The target is an LGFP repeat-containing protein from Streptomyces.

Target sequence: MFQHGIVIWHPDAAFAVYGDILDKFWATDAERRWGFPTMDEADAGPAPNGTRGRYQFFEQGLFMWSPQTGTHVVHGAIYQAFNAGGHEGVFGYPVGDEADEPGGKVQKFQNASIHWNPDRGTWTTTN

Starting nanobody, numbered sequentially along the chain: QVQLVESGGGLVQPGGSLRLSCAASGFTVSTYNMAWFRQAPGKEREGVSWLSGYARSTTYVDSVKDRFTISRHNANNTVYLQMNMLKPEDTAIYYCAADLGYQPGRDEKAWAYWGQGTQVTVSS

In silico complex, binder last:
């Protein structure tokens, strides 16, 4: 049994990226899309249903993982709404990547979905 | 509109303590990255302590570690800097800053909003 990890060097600090977060990072164009990690992976908070997981910030997004949801990235305007709205303690962990919908984008979380379009900004629907 | 107002500065003897307050309006301190910077006479403004919005983690410049504590009090929308064991080298104008990025930047240029500052003087 083994896990893969790498240390990703940045001029100001070195941070390690491991496991499912590393796999997602490589699968989604790595540093070209997300930049470099800005912290080591850390424990995130509990979701309303009790899910627990891990998070790691990169220059251009927040990677979040749990055993129930896998790893998904929260970024851009949807990240701002997630952050302003109370994080995983309110929305739960992301259950999928940001996806297209008519006129905009959506990301589903365990407890809600966050939507975005250029005219309205962000809004939340309950699951 | 976003507004930050510092208070709690003053004159204190070496070894003394002060608590600075940064009262915020126009946003919720729990969702923003927050920081304290300081500027001593004739010097560039430097970061002192950082508090991330999401992660709730705190960071300090080495010269103030174990003496200063940044904290967030959501009920009154205020960030504090508890300063203990003050030294003459801590004399400066202290500024509160806020930003909505992913992680708090170390450089003052990374910060969008600033208070007007509060003077701390450590002198016998």
């Amino acid at each position: 049994m083994f896990q893969h990890g790498i240390v990703i060097w940045h001029p100001d600090a070195a941070f390690a990226v491991y496991g499912d977060i590393l796999d997602k990072f490589w699968a989604t164009d790595a540093e070209r899309r997300w930049g470099f990690p800005t912290m080591d992976e850390a424990d995130a908070g509990p979701a309303p249903n009790g899910t627990r997981g891990r998070y790691q910030f990169f220059e251009q997004g927040l990677f979040m993982w749990s055993p129930q949801t896998g790893t998904h990235v929260v970024h851009g305007a949807i990240y701002q709404a997630f952050n302003a709205g109370g994080h995983e303690g309110v929305f739960g962990y992301p259950v999928g990547d940001e996806a297209d919908e008519p006129g905009g984008k959506v990301q589903k979380f365990q407890n809600a979905s966050i939507h975005w379009n250029p005219d309205r900004g962000t809004w939340t629907t309950t699951n | 509109q976003v507004q930050l107002v510092e208070s709690g500065g003053g004159l204190v003897q070496p070894g003394g303590s002060l608590r600075l307050s940064c009262a915020a309006s126009g946003f919720t301190v729990s969702t923003y990255n927050m920081a304290w910077f300081r500027q001593a006479p004739g010097k560039e403004r430097e970061g002192v302590s950082w508090l991330s919005g999401y992660a709730r983690s705190t960071t300090y410049v080495d010269s103030v570690k174990d003496r200063f504590t940044i904290s967030r009090h959501n009920a009154n929308n205020t960030v504090y800097l508890q300063m203990n064991m003050l030294k003459p080298e801590d004399t400066a104008i202290y500024y509160c800053a806020a930003d909505l990025g992913y992680q708090p930047g170390r450089d003052e240029k990374a910060w969008a909003y600033w208070g007007q500052g509060t003077q701390v003087t450590v002198s016998s």

All structures and binding effects described here were computed, and experiments would be needed to confirm them.

Round 1 changed the nanobody's Leu100 to Asn and Tyr102 to Leu, both in CDR3. Neither original residue had assignable contacts, because the starting design could not be placed reliably. The modelled interface improved greatly, and this became the parent sequence. Asn100 lay against target Gln80 and hydrogen-bonded to its backbone and to target Asn83, while Leu102 settled among target Phe57, Gln60, Gly61 and Tyr79. A small amide probably suited the polar helix surface and a branched hydrocarbon the aromatic patch, though their contributions could not be separated.

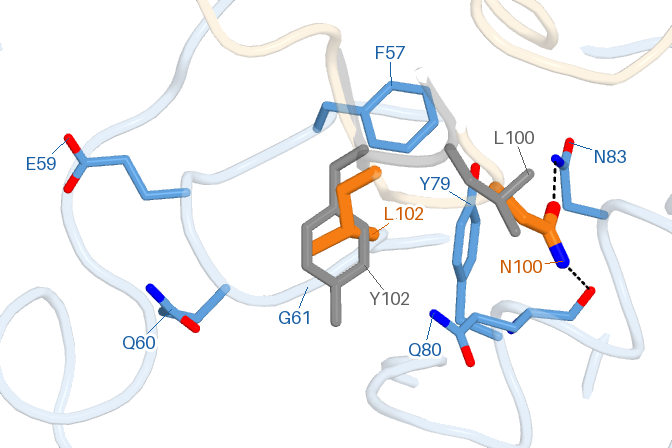
Leu100 to Asn and Tyr102 to Leu near target Phe57, Tyr79, Gln80 and Asn83, with old side chains gray, new ones orange and target residues blue. Only one of the repeated predictions is pictured each time, with dashes for its possible hydrogen bonds; the text goes by what most predictions agree on, which may be fewer bonds.

Round 2 combined Tyr54 to Trp in CDR2 with Leu102 to Tyr. Tyr54 had rested against target Tyr55, Phe57, His87 and Glu88, hydrogen-bonding to the last, and Leu102 had occupied the aromatic patch. Predicted affinity fell sharply, so the parent sequence stayed. No reliable pose remained, perhaps because the larger rings fitted poorly.

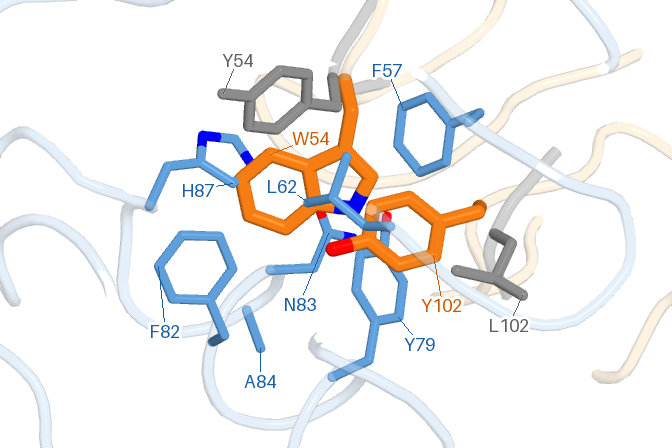
Tyr54 to Trp and Leu102 to Tyr, overlaid on the parent pose near target Phe57, Tyr79 and His87.

In round 3, Asn100 to Phe replaced the partner of target Gln80 and Asn83, and Leu102 to Met altered the contact with target Phe57 and Tyr79. The calculation strongly disfavored the pair, which was dropped. The binding position became uncertain. Phenylalanine cannot make the amide's hydrogen bonds, and methionine may have lacked leucine's shape.

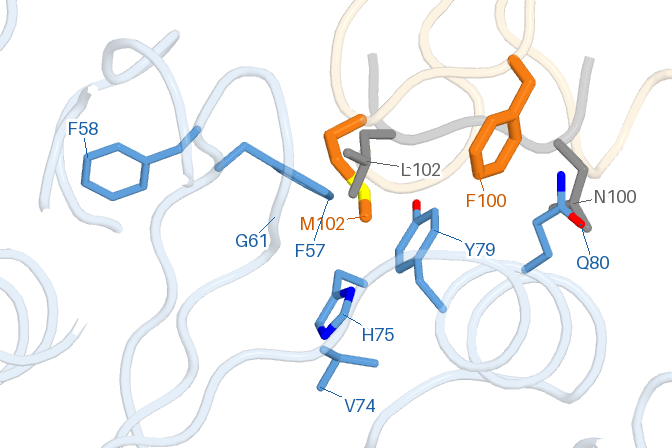
Asn100 to Phe and Leu102 to Met near target Phe57, Tyr79 and Gln80.

Round 4 tried Asn100 to Ser and Leu102 to Arg at the same helix and aromatic contacts. The modelled interface deteriorated badly, and neither substitution was kept. No dependable placement emerged. Serine may have been too short to bridge target Gln80 and Asn83, and arginine brought charge to a largely nonpolar patch.

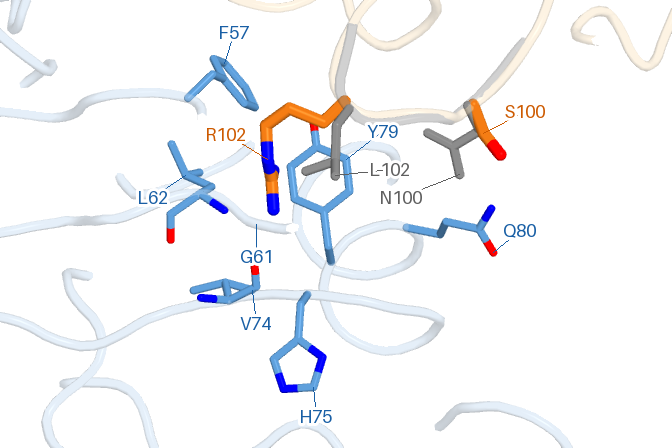
Asn100 to Ser and Leu102 to Arg, overlaid on the parent pose near target Phe57, Tyr79 and Gln80.

Round 5 paired Tyr32 to Phe in CDR1 with Tyr54 to Ser. Tyr32 had leaned on target Ala84, while Tyr54 had spanned target Phe57 and Glu88. A large fall in predicted affinity left the parent sequence in place. The pose was unresolved, plausibly because serine lacked the reach to cover that span.

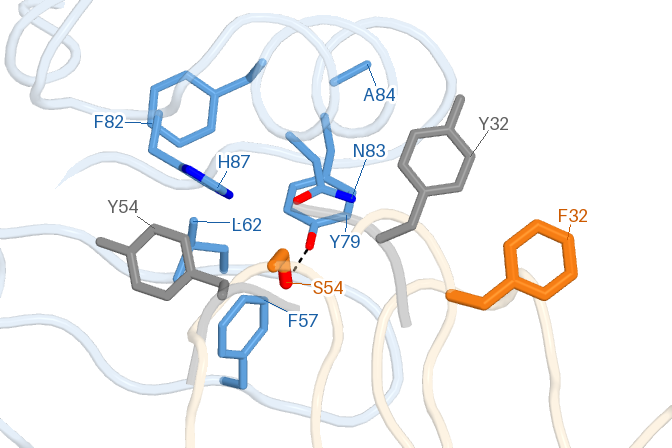
Tyr32 to Phe and Tyr54 to Ser near target Phe57, Ala84 and His87.

Round 6 joined Tyr32 to Phe, at the contact with target Ala84, with Leu102 to Lys, beside target Phe57 and Tyr79. This variant was heavily disfavored by the calculation and discarded. It had no settled pose. Charge in the aromatic patch was a likely cost, although the missing Tyr32 hydroxyl could also have mattered.

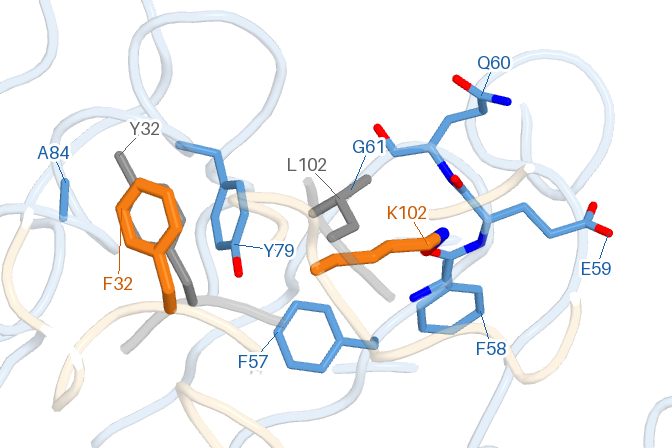
Tyr32 to Phe and Leu102 to Lys near target Phe57, Tyr79 and Ala84.

Round 7 made Tyr32 to His, next to target Ala84, and Tyr54 to Phe, removing the hydroxyl from the partner of target Glu88. Predicted affinity dropped steeply, and the parent sequence stood. The nanobody could not be placed with confidence. An aromatic ring at 54 may have been insufficient without a hydrogen-bond donor, but His32 clouded that reading.

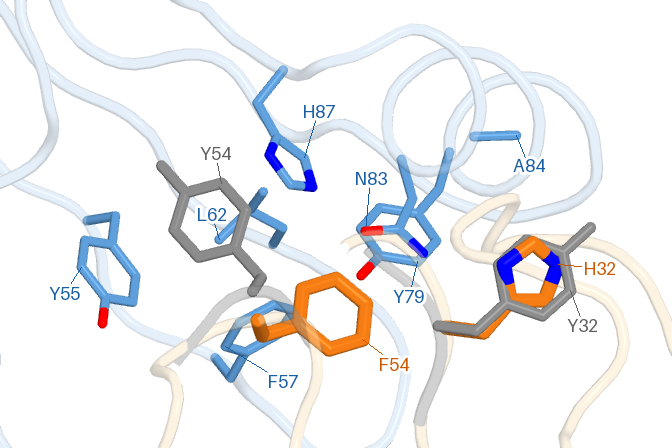
Tyr32 to His and Tyr54 to Phe, overlaid on the parent pose near target Tyr55, Phe57 and Ala84.

Round 8 introduced Tyr32 to Met and Ala55 to Met. Tyr32 had touched target Ala84, and the nanobody's Ala55 had only grazed target Tyr55 and Phe57. The modelled interface deteriorated severely, so both were set aside. With no credible pose, the cause was unclear, though Met55 may have lacked room.

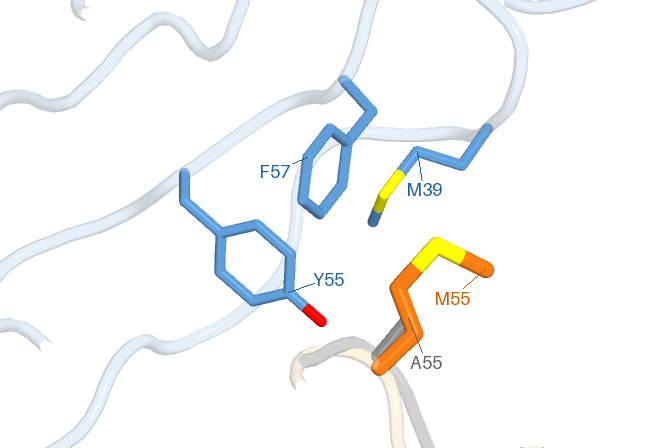
Ala55 to Met near target Met39, Tyr55 and Phe57.

Round 9 changed Tyr54 to Arg and Ser57 to Arg in CDR2. Tyr54 had hydrogen-bonded to target Glu88 among the neighboring rings, whereas Ser57 had no lasting contact. Predicted affinity rose, giving a new parent sequence with a shifted pose. Arg54 still lay along target Tyr55, Phe57 and His87, but now formed a salt bridge with target Glu88 and used its backbone to hydrogen-bond to target Tyr55. Arg57 reached target Phe15.

Elsewhere, Ala55 gained contact with target Met39, Leu102 with target Leu62, and the Asn100 backbone bonded to target Gln80, while Thr31 stopped resting against target Asn83. Arginine probably suited 54 because its long chain can lie against rings while its charged tip meets a carboxylate, but Arg57 may have shared the credit.

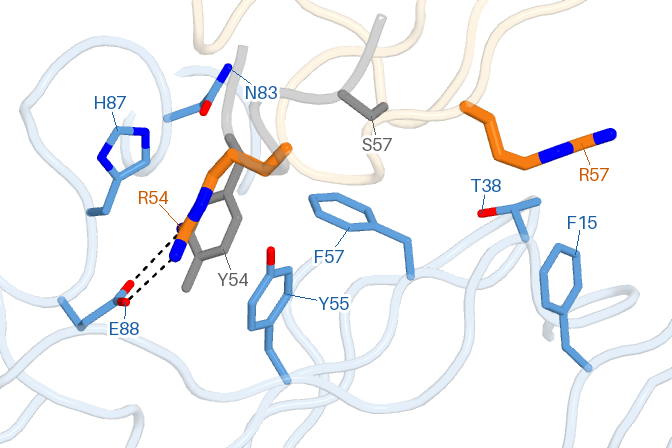
Tyr54 to Arg and Ser57 to Arg near target Phe15, Tyr55, Phe57, His87 and Glu88.

Round 10 tested Tyr32 to Val with Gly101 to Tyr. Tyr32 now only brushed target Asn83 and Ala84, as Gly101 did target Tyr79 and Gln80. The calculation strongly disfavored the combination, and it was not retained. No stable placement was found, possibly because a ring at 101 crowded the target helix.

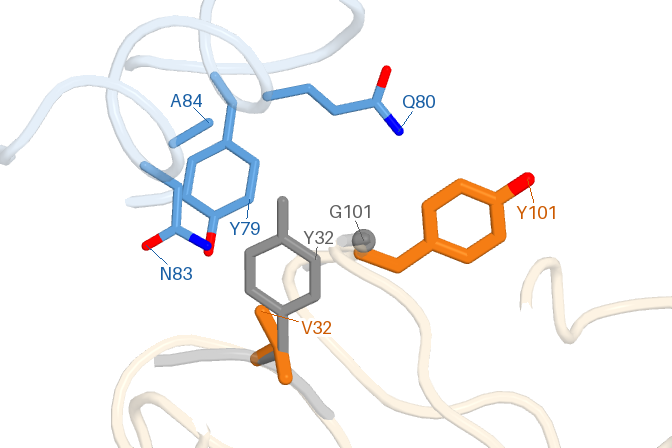
Tyr32 to Val and Gly101 to Tyr, overlaid on the parent pose near target Tyr79, Gln80 and Ala84.

Round 11 brought Arg54 to His, at the salt bridge with target Glu88, and Glu108 to Ala, at a position without steady contacts. Predicted affinity fell a long way, leaving the parent sequence unchanged. His54 touched target Phe57 and hydrogen-bonded to target Tyr79, but lost target Tyr55, His87 and Glu88, while Ala108 remained unengaged. Ala55 also left target Met39, and Asn100 lost its bond to target Asn83 and the one from its own backbone to target Gln80. The shorter, mostly neutral histidine was the likelier cause.

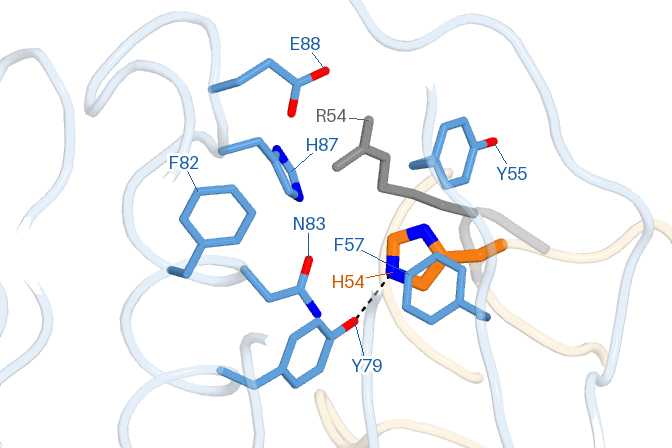
Arg54 to His near target Phe57, Tyr79 and Glu88.

Round 12 combined Thr31 to Asn with Arg56 to Asp. Thr31 had touched target His87 and bonded through its backbone to target Asn83, while Arg56 had no regular partner. The modelled interface improved, and both substitutions entered the parent sequence. Asn31 kept the old contacts and added a side-chain hydrogen bond to the backbone of target Asn83, a plausible source of the gain. Asp56 made no steady contact, so its role was unexplained.

Tyr32 also returned to target Ala84, the Gly101 backbone bonded to target Tyr79, and Gln103 bonded to the backbone of target Glu59. Ala55 lost target Met39, and the Asn100 backbone released target Gln80.

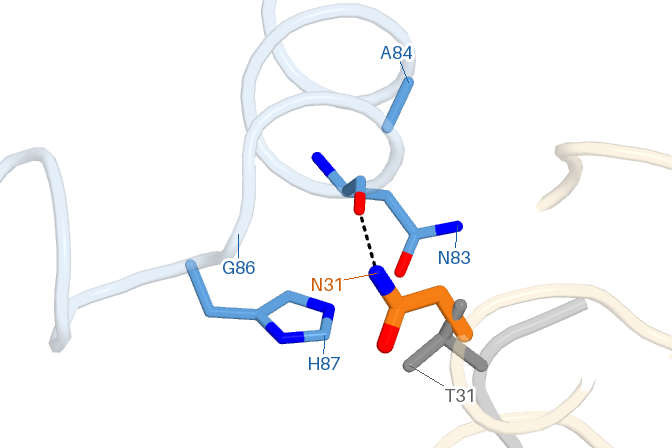
Thr31 to Asn near target Asn83 and His87.

Round 13 changed Tyr32 to Arg and Arg106 to Leu. Only Tyr32 had a consistent partner, target Ala84. The modelled interface deteriorated markedly, and the variant was abandoned. Its pose was indeterminate, and so modest a contact did not readily explain so large a loss.

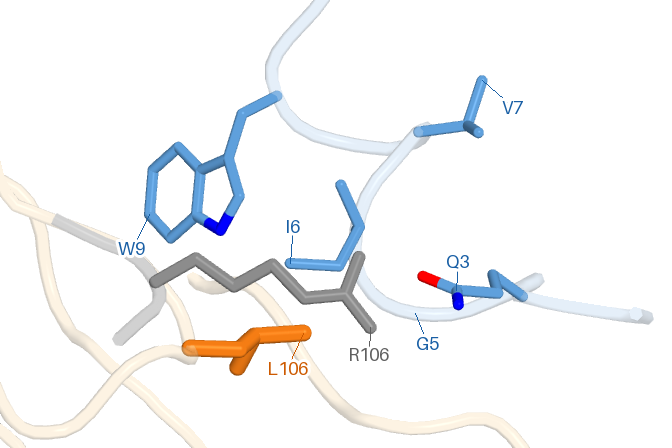
Arg106 to Leu, overlaid on the parent pose near target Ile6, Val7 and Trp9.

In round 14, Arg54 to Ser and Arg57 to Ser shortened the side chains that met target Glu88 and Phe15, respectively. Predicted affinity plunged, so the arginines stayed. No trustworthy pose survived. Because Ser57 had been tolerated earlier alongside Tyr54, suspicion fell mainly on Ser54.

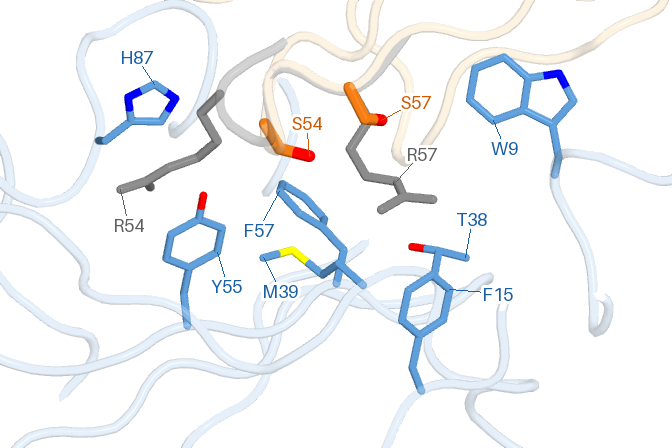
Arg54 to Ser and Arg57 to Ser, overlaid on the parent pose near target Phe15, Tyr55 and Phe57.

Round 15 paired Arg54 to Ile, at the contact with target Tyr55, Phe57, His87 and Glu88, with Arg106 to Phe, which replaced an unengaged residue. Both were rejected when the calculation strongly disfavored the variant. The binding position was again undefined. Isoleucine offered nonpolar surface but nothing for the target carboxylate, which may explain the loss.

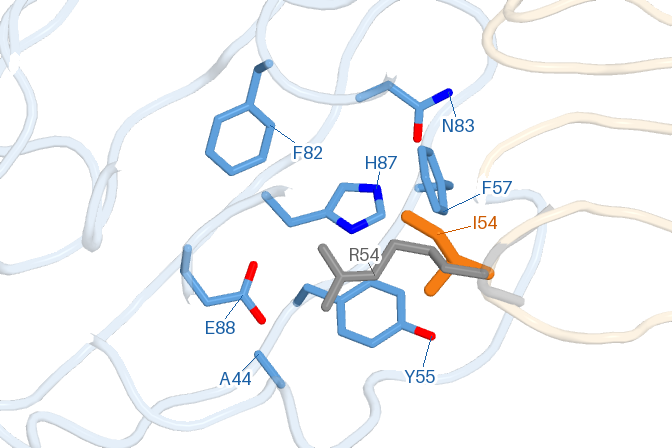
Arg54 to Ile near target Tyr55, Phe57, His87 and Glu88.

Round 16 tried Asn31 to Ser and Trp50 to Phe. Asn31 had engaged target Asn83 and His87, while Trp50 had no persistent contact. Predicted affinity fell, and the parent sequence was retained. Ser31 kept only its backbone bond to target Asn83, and Phe50 stayed unengaged. The Asn100 backbone regained target Gln80, but Gly101 lost its bond to target Tyr79. Serine was probably too short to replace the amide.

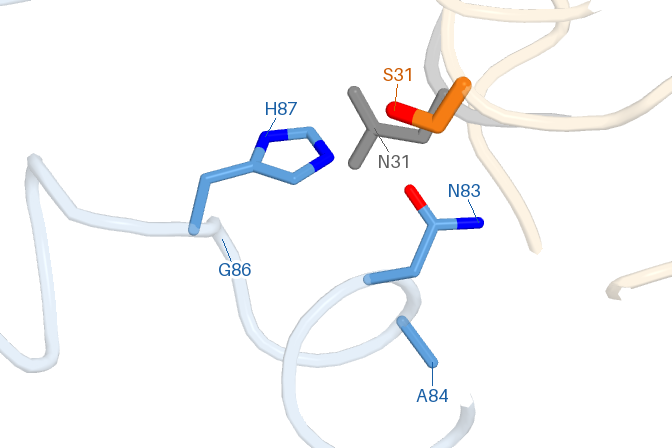
Asn31 to Ser near target Asn83 and His87.

Round 17 made Asn100 to Asp and Arg106 to Lys. Asn100 had bonded to target Asn83 and the Gln80 backbone, whereas Arg106 had no steady partner. The modelled interface deteriorated greatly, and neither was carried forward. Asp100 still touched target Gln80 but bonded to its side chain, losing both earlier bonds, and Lys106 found no partner. Tyr32 lost target Ala84, and Gly101 its bond to target Tyr79. Aspartate cannot donate a hydrogen bond to a backbone carbonyl, which likely mattered despite its similar shape.

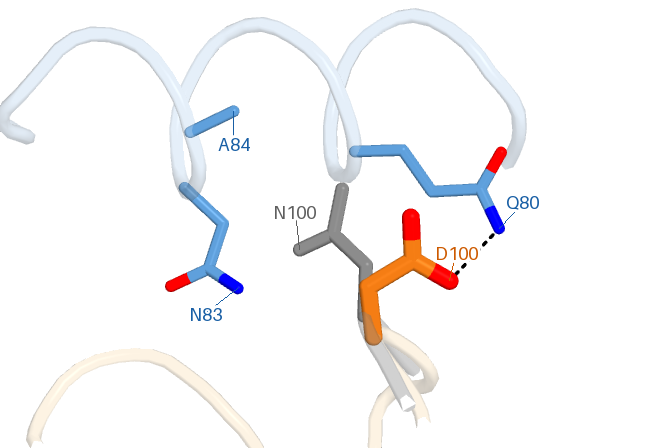
Asn100 to Asp near target Gln80 and Asn83.

Round 18 combined Asn100 to Thr, at target Gln80 and Asn83, with Leu102 to Ser, at the patch around target Phe57, Leu62 and Tyr79. Predicted affinity fell sharply, and the parent sequence held. No clear pose remained, probably because threonine lacked the amide and serine left the patch unfilled.

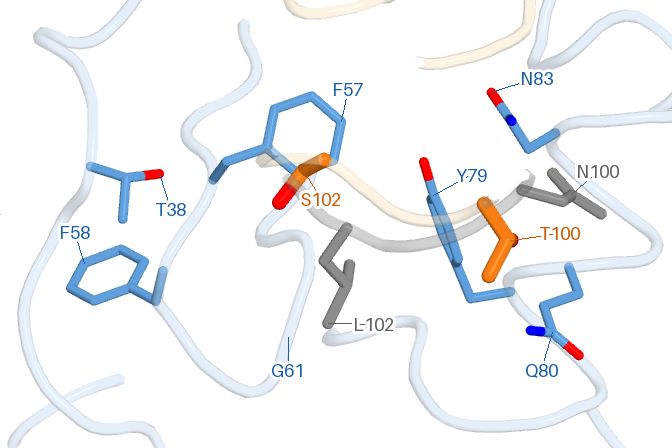
Asn100 to Thr and Leu102 to Ser, overlaid on the parent pose near target Phe57, Tyr79, Gln80 and Asn83.

The best design came from round 12, with a confidently modelled interface greatly improved over the start. It carried Thr31 to Asn, Tyr54 to Arg, Arg56 to Asp, Ser57 to Arg, Leu100 to Asn and Tyr102 to Leu.

Final sequence: QVQLVESGGGLVQPGGSLRLSCAASGFTVSNYNMAWFRQAPGKEREGVSWLSGRADRTTYVDSVKDRFTISRHNANNTVYLQMNMLKPEDTAIYYCAADNGLQPGRDEKAWAYWGQGTQVTVSS

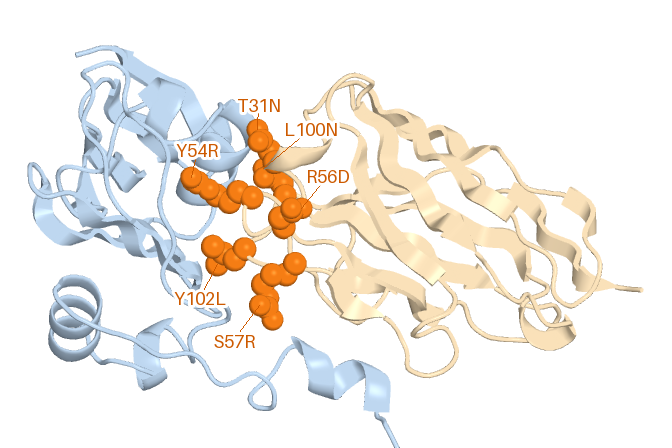
The final complex, with the target pale blue, the nanobody pale orange and side chains differing from the start as orange spheres.

For this target, the predictions favored leucine at nanobody position 102, against target Phe57, Leu62 and Tyr79, and a long hydrogen-bond donor at 54, preferably arginine, that crossed the target's rings to reach Glu88. They favored neutral asparagine amides at 31 and 100, bonding to the target helix at Gln80 and Asn83. Supporting contacts came from Tyr32 on target Ala84, Ala55 on target Phe57, Arg57 on target Phe15, Gly101 on target Tyr79 and Gln103 on target Glu59.

The calculation disfavored charge or altered shape at 102, short or purely nonpolar residues and tryptophan at 54, replacement of Tyr32 or either asparagine, and bulk at 55 or 101. Because substitutions always came in pairs, each preference at a single position remained an inference.